# Varying a minibinder against an Imperialibacter response regulator

An arginine stands out on a largely acidic helix of this target, next to a hydrophobic patch of leucine and phenylalanine. The protein is a two-component response regulator of unclassified family from Imperialibacter, and the sequence used may be a single domain of it.

Target: MIQETEDQPYLLLADDSEEDADLTARVLRGGKLIEHVVHFYDGAQLLDYVFSSSFRAHPLLLLLDLDMPKTHGLEVLRKMKGDGDKKHIPVVVMSGCSDEGVIKQTYELGVNGFVRKHTQFEKFKEEILHVGEFWLKTNYYPGFWNSRQV

Starting minibinder, 83 residues: SRMVDAILRELREYLRKNVTKEQEQIVVKIVYDVAEKYKNLTLEQAMASIKAELTKGLDENGFPQKTKDKVIQIVLVVHEDEN

Folding the sequences together gives this model.
């Protein structure tokens, strides 16, 4: 059976803040980087989706907030990177805290990037556009022949 | 306007989790007045004025820097996207 990725390209966003998620999506859409952002409030809901039978083609990127109150961020990363298929999905962590121990821990789990979550408009916009330009426009993905990548 | 409504919707979601109801009404009034004043200008035209007026109003009411930064972030991102 030939598998094709006919779904629209999309980004997964795990963040318990509706406003932060919406602001991130607005910046990415305004930069014409991605149209479809699928948002989950907590890591358990995200993991239920990704490991379910309804999981579609891989997203281009998972943006993962470590500051979620249920402390699911590191477990999400562990589960994603520990799976033979899901480990190929790029994961970039966003955190308001840059504790060196936490950064090291995410890299030990195989994170693809760690960026700071800014509240100042200019830095927030700049950082989101930088992440988006690389992961959504520049990066090449295994198995995504019909995605936005040429 | 649709932009002002979008700003206030995002703002109230943040404020409900982060300030008292009394503080929420204060911030909403400040933001409404600034957003209405600049609703027909692009962010390039209005950003410095929006920041200055929001900062002044929030400082006069004793809000901490993190709240000011977040409120300004919400207003500017939504203003740019909706305008």
């Amino acid at each position: 059976m030939i598998q094709e990725t006919e779904d629209q390209p999309y980004l997964l966003l795990a963040d318990d803040s509706e406003e932060d998620a919406d602001l991130t999506a607005r910046v990415l859409r305004g930069g014409k980087l991605i149209e479809h952002v699928v948002h989950f409030y907590d890591g358990a809901q995200l993991l239920d989706y990704v490991f379910s039978s309804s999981f579609r083609a891989h997203p281009l990127l998972l943006l993962l907030d470590l500051d979620m109150p249920k402390t699911h961020g590191l477990e999400v990363l562990r589960k994603m990177k520990g799976d033979g298929d899901k480990k190929h999905i790029p994961v970039v962590v966003m955190s308001g805290c840059s504790d060196e121990g936490v950064i090291k821990q995410t890299y030990e789990l195989g994170v693809n990037g760690f960026v700071r979550k800014h509240t100042q408009f200019e830095k927030f916009k700049e950082e989101i556009l930088h992440v988006g330009e690389f992961w959504l426009k520049t990066n090449y993905y295994p198995g995504f022949w019909n995605s936005r990548q040429v | 306007s649709r932009m002002v409504d979008a700003i206030l919707r995002e703002l109230r979601e943040y404020l409900r989790k982060n300030v008292t109801k009394e503080q929420e009404q204060i911030v909403v009034k400040i933001v409404y007045d600034v957003a209405e004043k600049y609703k027909n200008l692009t962010l390039e035209q209005a950003m410095a004025s929006i920041k200055a007026e929001l900062t002044k109003g929030l400082d006069e009411n004793g809000f901490p820097q993190k709240t000011k930064d977040k409120v300004i972030q919400i207003v500017l991102v939504v203003h740019e996207d909706e305008n």

The binder lays helix 4 across that arginine, Arg26, and the target's Leu23, Phe121 and Phe124. Its helix 3 reaches the target's Phe121 and Glu122, while its helix 1 faces the acidic Glu18, Glu19 and Asp22. All structures and binding effects described here are inferred by computation, and none is measured. Each variant is made from the best design so far, called the parent, and compared with it.

## K17W

Lys17, on binder helix 1, forms a salt bridge with the target's Glu19. With tryptophan in its place, the variant comes out far behind in the prediction. It cannot be placed reliably on the target, so there are no new contacts to read. Lost charge and added bulk are both plausible causes.

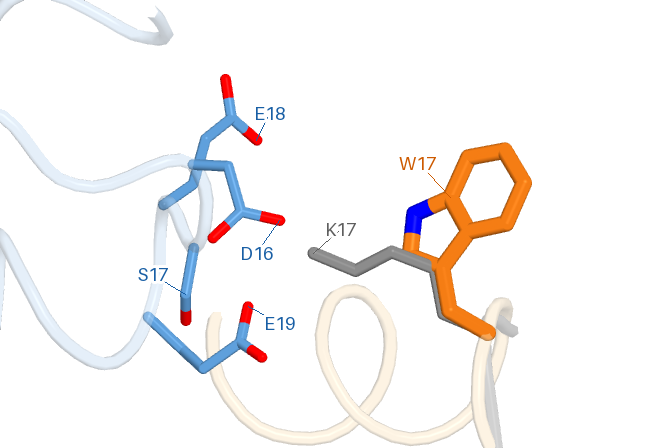
K17W is overlaid on the parent's pose near target Asp16, Ser17, Glu18 and Glu19, with the old side chain gray, the new one orange and the target's residues blue. Only one of the repeated predictions is pictured each time, with dashes for its possible hydrogen bonds; a bond that most other predictions lack is treated as absent in the text.

## V77F

Val77, on binder helix 4, nestles among the target's Leu23, Arg26, Phe121 and Phe124. Phenylalanine here is predicted to be strongly deleterious, and no dependable binding mode emerges. A space that fits valine probably has little room for an aromatic ring.

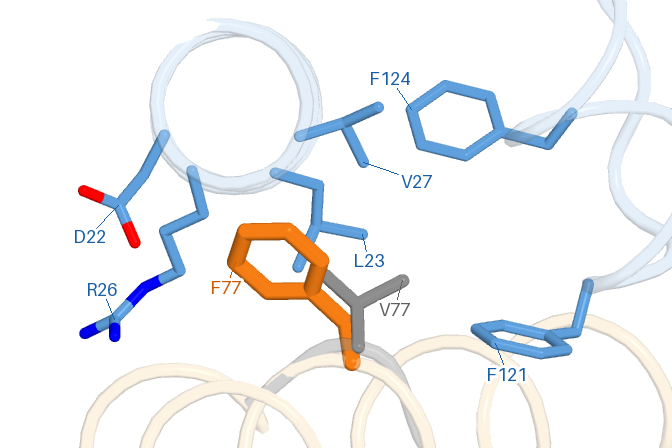
V77F is overlaid on the parent's pose among target Leu23, Arg26, Phe121 and Phe124.

## E10K, Y14K and V77L

Lysines replace two residues of binder helix 1: Glu10, which lies against the like-charged target Asp22, and Tyr14, which rests on target Glu19. Val77, in the hydrophobic patch, becomes leucine. The variant ranks far lower, and its position on the target is uncertain. Crowding at 77 would agree with V77F, but the three changes cannot be separated.

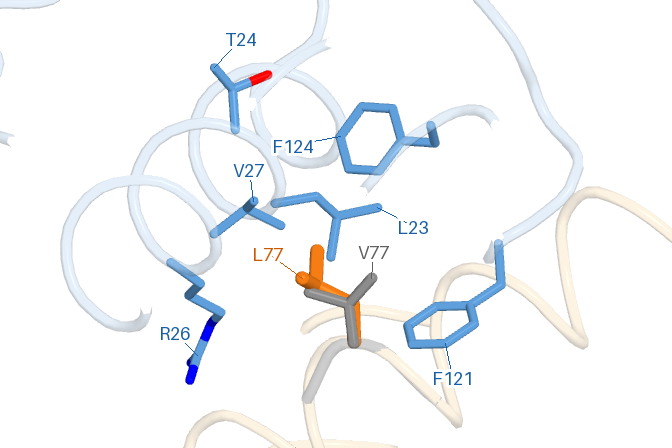
V77L is shown on the parent's pose with target Leu23, Arg26, Phe121 and Phe124.

## D69Q

Asp69 on binder helix 4 leans on Thr119 in a target loop, and glutamine makes it longer and uncharged. The prediction puts this variant far behind, with no trustworthy arrangement of the complex. The modest original contact does not explain so large an effect.

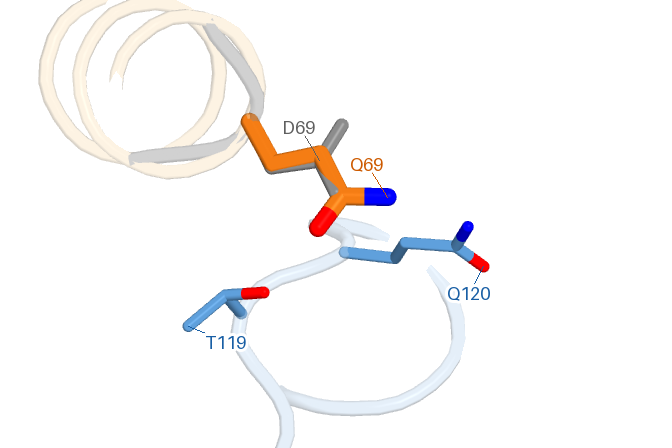
D69Q is superimposed on the parent's pose beside target Thr119 and Gln120.

## K17H, K51H and V78E

Histidines replace the binder's Lys17 and, on helix 3, Lys51, which pair with target Glu19 and Glu122 respectively. On helix 4, Val78, which touches target Arg26, becomes glutamate. Together they rank far lower and leave the binding mode unresolved. Trading two salt-bridging lysines for mostly neutral rings may contribute, as may a charge beside the hydrophobic patch. The starting design remains the parent.

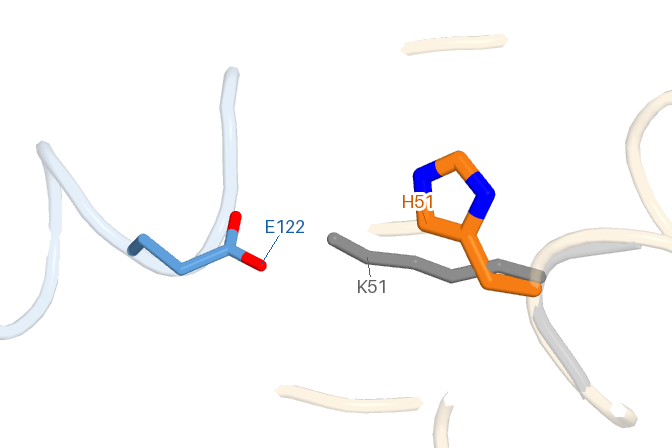
K51H is shown on the parent's pose opposite target Glu122.

## E13L

Glu13 on binder helix 1 sits close to another carboxylate, the target's Glu18. Leucine here is predicted to be beneficial. It lies against Glu18, probably relieving repulsion while adding contact, since even a glutamate offers methylene groups to a nonpolar neighbour. E13L is carried forward.

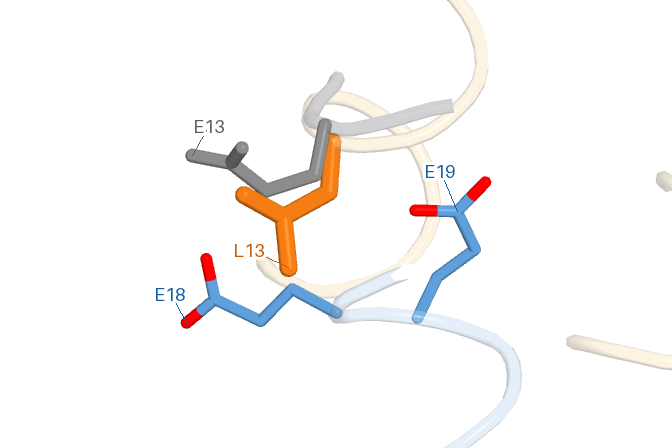
E13L is shown beside target Glu18 and Glu19.

## Q73L

Gln73 on binder helix 4 touches the target's Leu23, Thr119 and Phe124 and hydrogen-bonds to the backbone of His118 and Thr119. Changed to leucine, it comes out ahead in the prediction. Leu73 gives up the hydrogen bonds, keeps the packing and also reaches target Phe121. Filling this hydrophobic patch seems worth more than polar bonds whose partners must first shed water. The parent now carries E13L and Q73L.

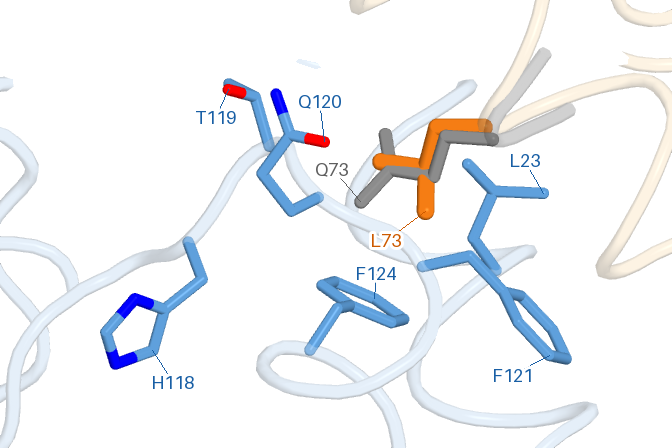
Q73L appears among target Leu23, His118, Thr119, Phe121 and Phe124.

## N83S

Asn83, the binder's last residue, sits in a loop with no lasting contact to the target. Serine is predicted to be neutral and is not kept. It makes no stable contact either, which likely explains the indifference.

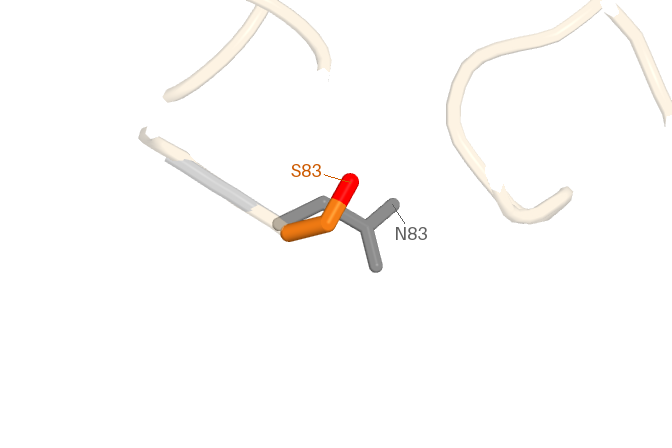
N83S is shown with no target residue close enough to draw.

## K17M

In this parent, the binder's Lys17 only grazes target Asp16. Methionine, similar in length but uncharged, ranks lower and is dropped. It finds no lasting partner on the target. So faint a lost contact hardly explains the result, but every variant removing Lys17 falls behind, suggesting that its charge helps at a distance near this acidic surface.

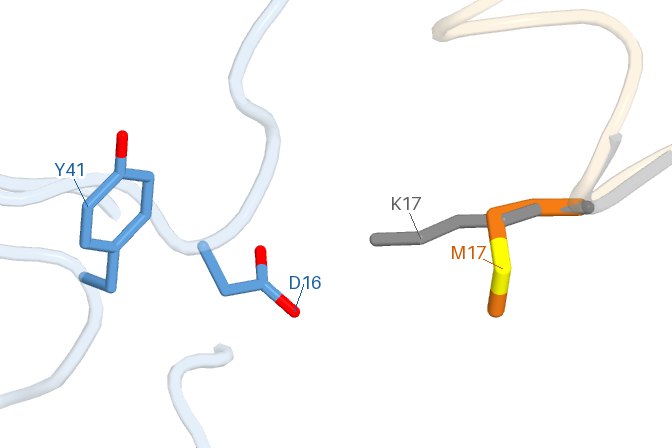
K17M is shown with target Asp16 and Tyr41.

## E82F

Glu82, at the end of binder helix 4, forms a salt bridge with target Arg26. The phenylalanine variant comes out level in the prediction, so glutamate stays. The ring merely brushes Arg26, and the lost bridge may be dispensable because the binder's Asp81 also pairs with that arginine.

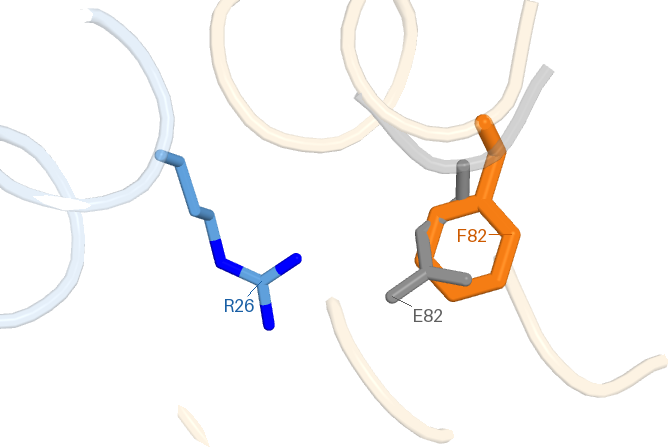
E82F is shown next to target Arg26.

## L13M

The binder's Leu13, resting on target Glu18, becomes methionine. The variant ranks about the same, and leucine is retained. Methionine makes the same contact, consistent with a position where an uncharged, nonpolar side chain matters more than its exact shape.

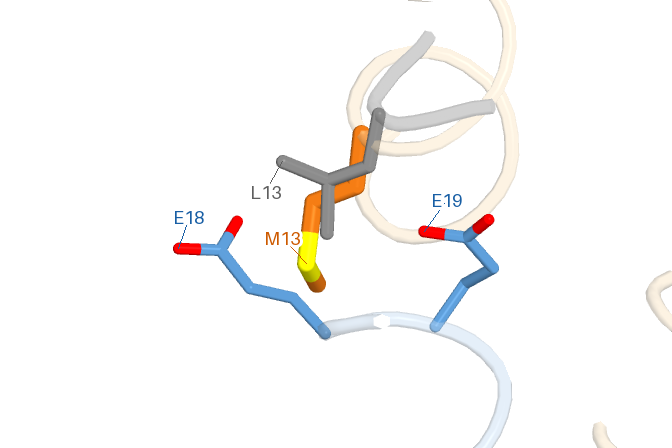
L13M appears alongside target Glu18 and Glu19.

## A6E, E10V and Y32F

On binder helix 1, Ala6 just reaches target Arg26, while Glu10 pairs with that arginine but also lies against the like-charged target Asp22. Tyr32 on helix 2 has no persistent target contact. With glutamate, valine and phenylalanine in these respective places, the variant ranks higher, and all three changes join the parent.

Glu6 now bridges to Arg26, and Val10 rests on target Glu19 and Asp22. Elsewhere, the binder's Arg9 gains a salt bridge with Asp22, and its Lys70 gains packing and a salt bridge with Glu19. Moving the acid from 10 to 6 plausibly preserves attraction to the arginine while easing repulsion, although no single change can take the credit.

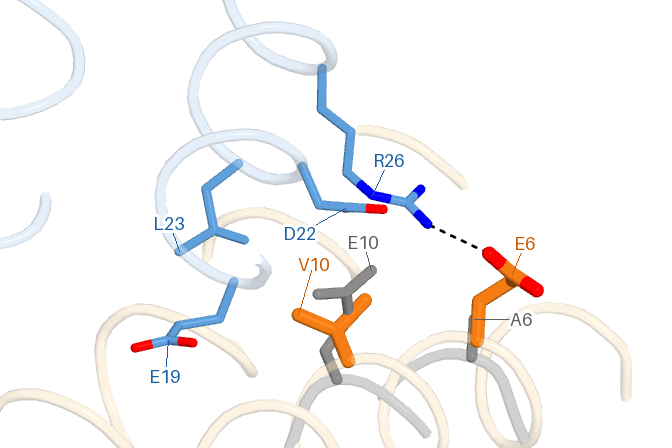
E10V and A6E are shown with target Glu19, Asp22, Leu23 and Arg26.

## K70Y

Lys70 on binder helix 4 lies along target Glu19 and forms salt bridges with it and Asp20. Tyrosine is predicted to be neutral and is not adopted. It still touches Glu19 and hydrogen-bonds to the side chain and backbone of Asp20, while the binder's Val10 loses contact with target Asp22. The new hydrogen bonds may offset the missing charge pairs.

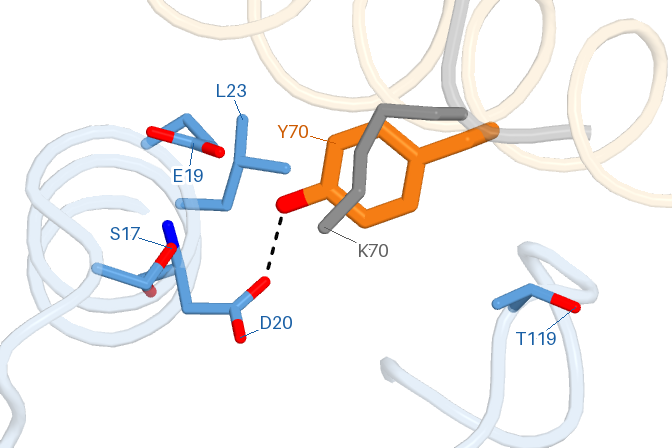
K70Y is shown near target Ser17, Glu19, Asp20, Leu23 and Thr119.

## K51R

Arginine replaces the binder's Lys51, the salt-bridge partner of target Glu122. The two designs rank about equally, leaving the parent unchanged. Arg51 makes the same bridge, as expected with the charge conserved, and the binder's Lys70 loses its packing against target Glu19 at no evident cost.

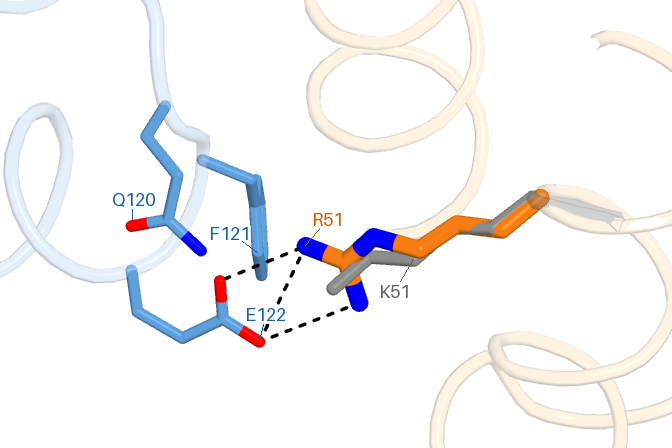
K51R appears with target Gln120, Phe121 and Glu122.

## E6H

The binder's Glu6, paired with target Arg26, becomes histidine. In the prediction this comes out even, and Glu6 stays. His6 only skims the arginine. The binder also loses Arg9's bridge and Val10's packing with target Asp22, along with Lys70's packing against target Glu19. These contacts appear expendable, which argues against crediting the earlier triple change's gain to the Glu6 bridge alone.

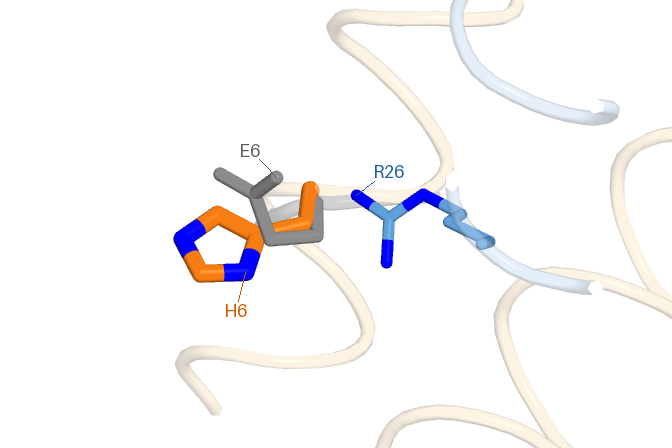
E6H is shown beside target Arg26.

## E80Q

Glu80 on binder helix 4 lies against target Lys125 and forms a salt bridge with it. Its amide counterpart, glutamine, is predicted to be neutral and is not carried forward. Gln80 keeps the packing and hydrogen-bonds to the lysine, so a polar partner seems sufficient.

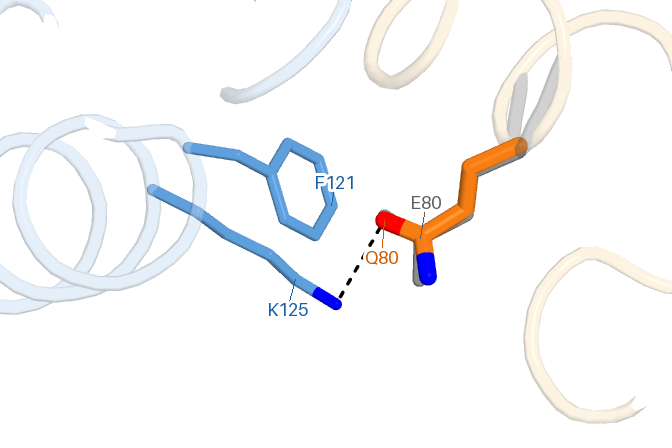
E80Q is shown with target Phe121 and Lys125.

## D69K

Lysine reverses the charge of the binder's Asp69, which touches target Thr119 in this parent. The variant ranks alongside the parent, which is retained. Lys69 scarcely reaches Thr119, and neighbouring Lys70 loses its packing against target Glu19. A strict need for negative charge therefore seems an unlikely explanation for D69Q. The starting design may simply be less tolerant, but the contacts do not settle it.

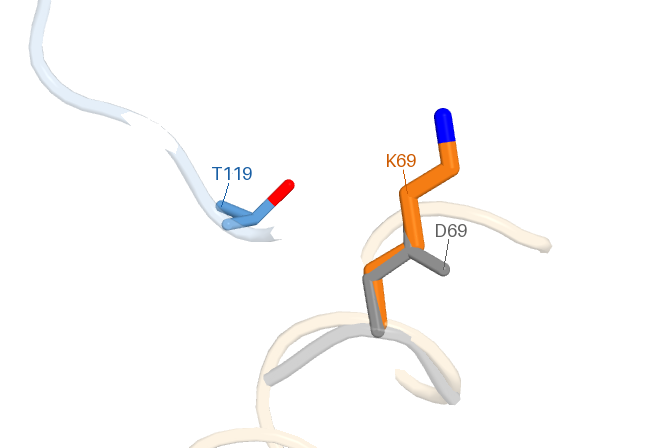
D69K is shown next to target Thr119.

## V78Y

Val78 on binder helix 4 sits against target Arg26. Tyrosine here is predicted to be strongly deleterious and is discarded. Locally it looks attractive: it hydrogen-bonds to target Asp22 and Arg26 and contacts Leu23 and Arg26, while the binder's Asp69 gains a hydrogen bond to target Thr119.

Binder helix 1, however, loses Arg9's bridge and Val10's packing with Asp22, and Leu13's contact with target Glu19. The Asp22 contacts also vanish in the neutral E6H, so they are unlikely to be the whole cause. The large ring may disturb how the two binder helices sit together on the target.

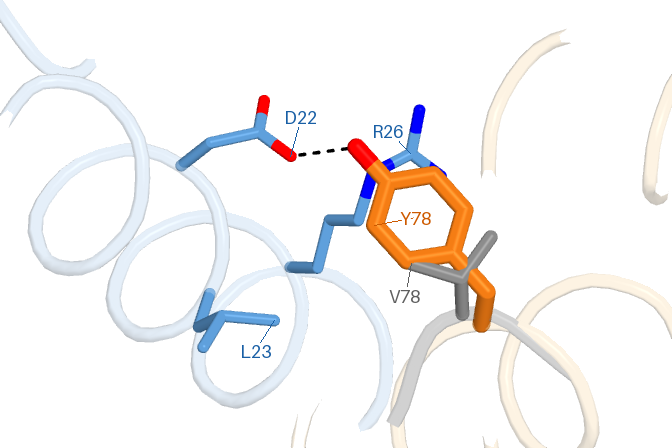
V78Y appears among target Asp22, Leu23 and Arg26.

## K51E

The binder's Lys51, bridged to target Glu122, becomes glutamate. The prediction leaves this variant level with the parent, so lysine remains. Glu51 now sits near a like charge without apparent penalty, perhaps because solvent screens the pair. This also makes K51H a less likely culprit in the earlier histidine variant, although the parent differs.

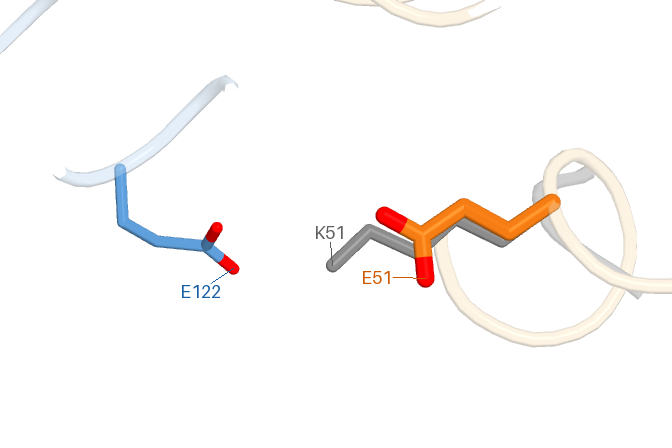
K51E is shown opposite target Glu122.

## The design with A6E, E10V, E13L, Y32F and Q73L

The best design overall is the parent established by A6E, E10V and Y32F, on top of E13L and Q73L. It ranks far higher than the start, and its interface is predicted with confidence.

Final sequence: SRMVDEILRVLRLYLRKNVTKEQEQIVVKIVFDVAEKYKNLTLEQAMASIKAELTKGLDENGFPQKTKDKVILIVLVVHEDEN

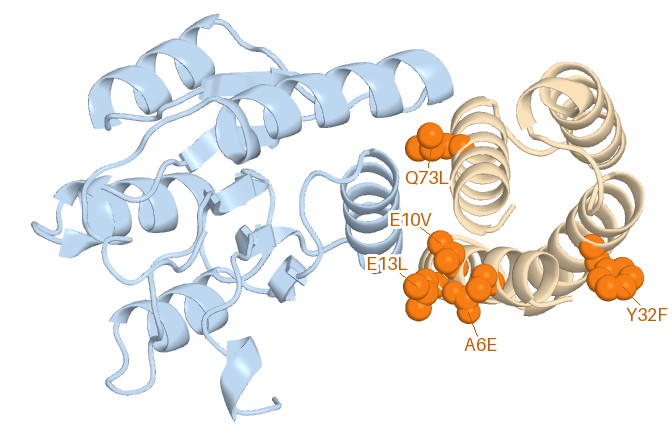
The final complex shows the target in pale blue and the binder in pale orange, with side chains that differ from the start as orange spheres.

The predictions favor a hydrophobic centre of modestly sized side chains. The binder's Leu73 and Val77 cover the target's Leu23, Phe121 and Phe124, while its Leu43, Met47 and Leu76 gather around Phe121. Leucine is preferred to glutamine at 73. Valine is the safest choice at 77 and 78, where aromatic rings rank far lower, even when one adds contacts.

Along the target's acidic helix, they favor nonpolar binder residues in place of opposing carboxylates: leucine or methionine at 13 and, less certainly, valine at 10. Lys17 is worth keeping despite its lack of a steady contact in the final model. Tyr14 rests on target Glu19, and position 70 can engage target Glu19 and Asp20 with either lysine or tyrosine.

Around the edge, the binder's Glu6, Asp81 and Glu82 pair with target Arg26, its Lys51 with Glu122, and its Glu80 with Lys125. The bridges from 6, 51, 80 and 82 can each be given up singly at little predicted cost, while position 69 gives mixed results. What the predictions chiefly favor avoiding is bulk at 77 or 78, a polar side chain at 73, an acid facing target Glu18, and loss of the lysine at 17.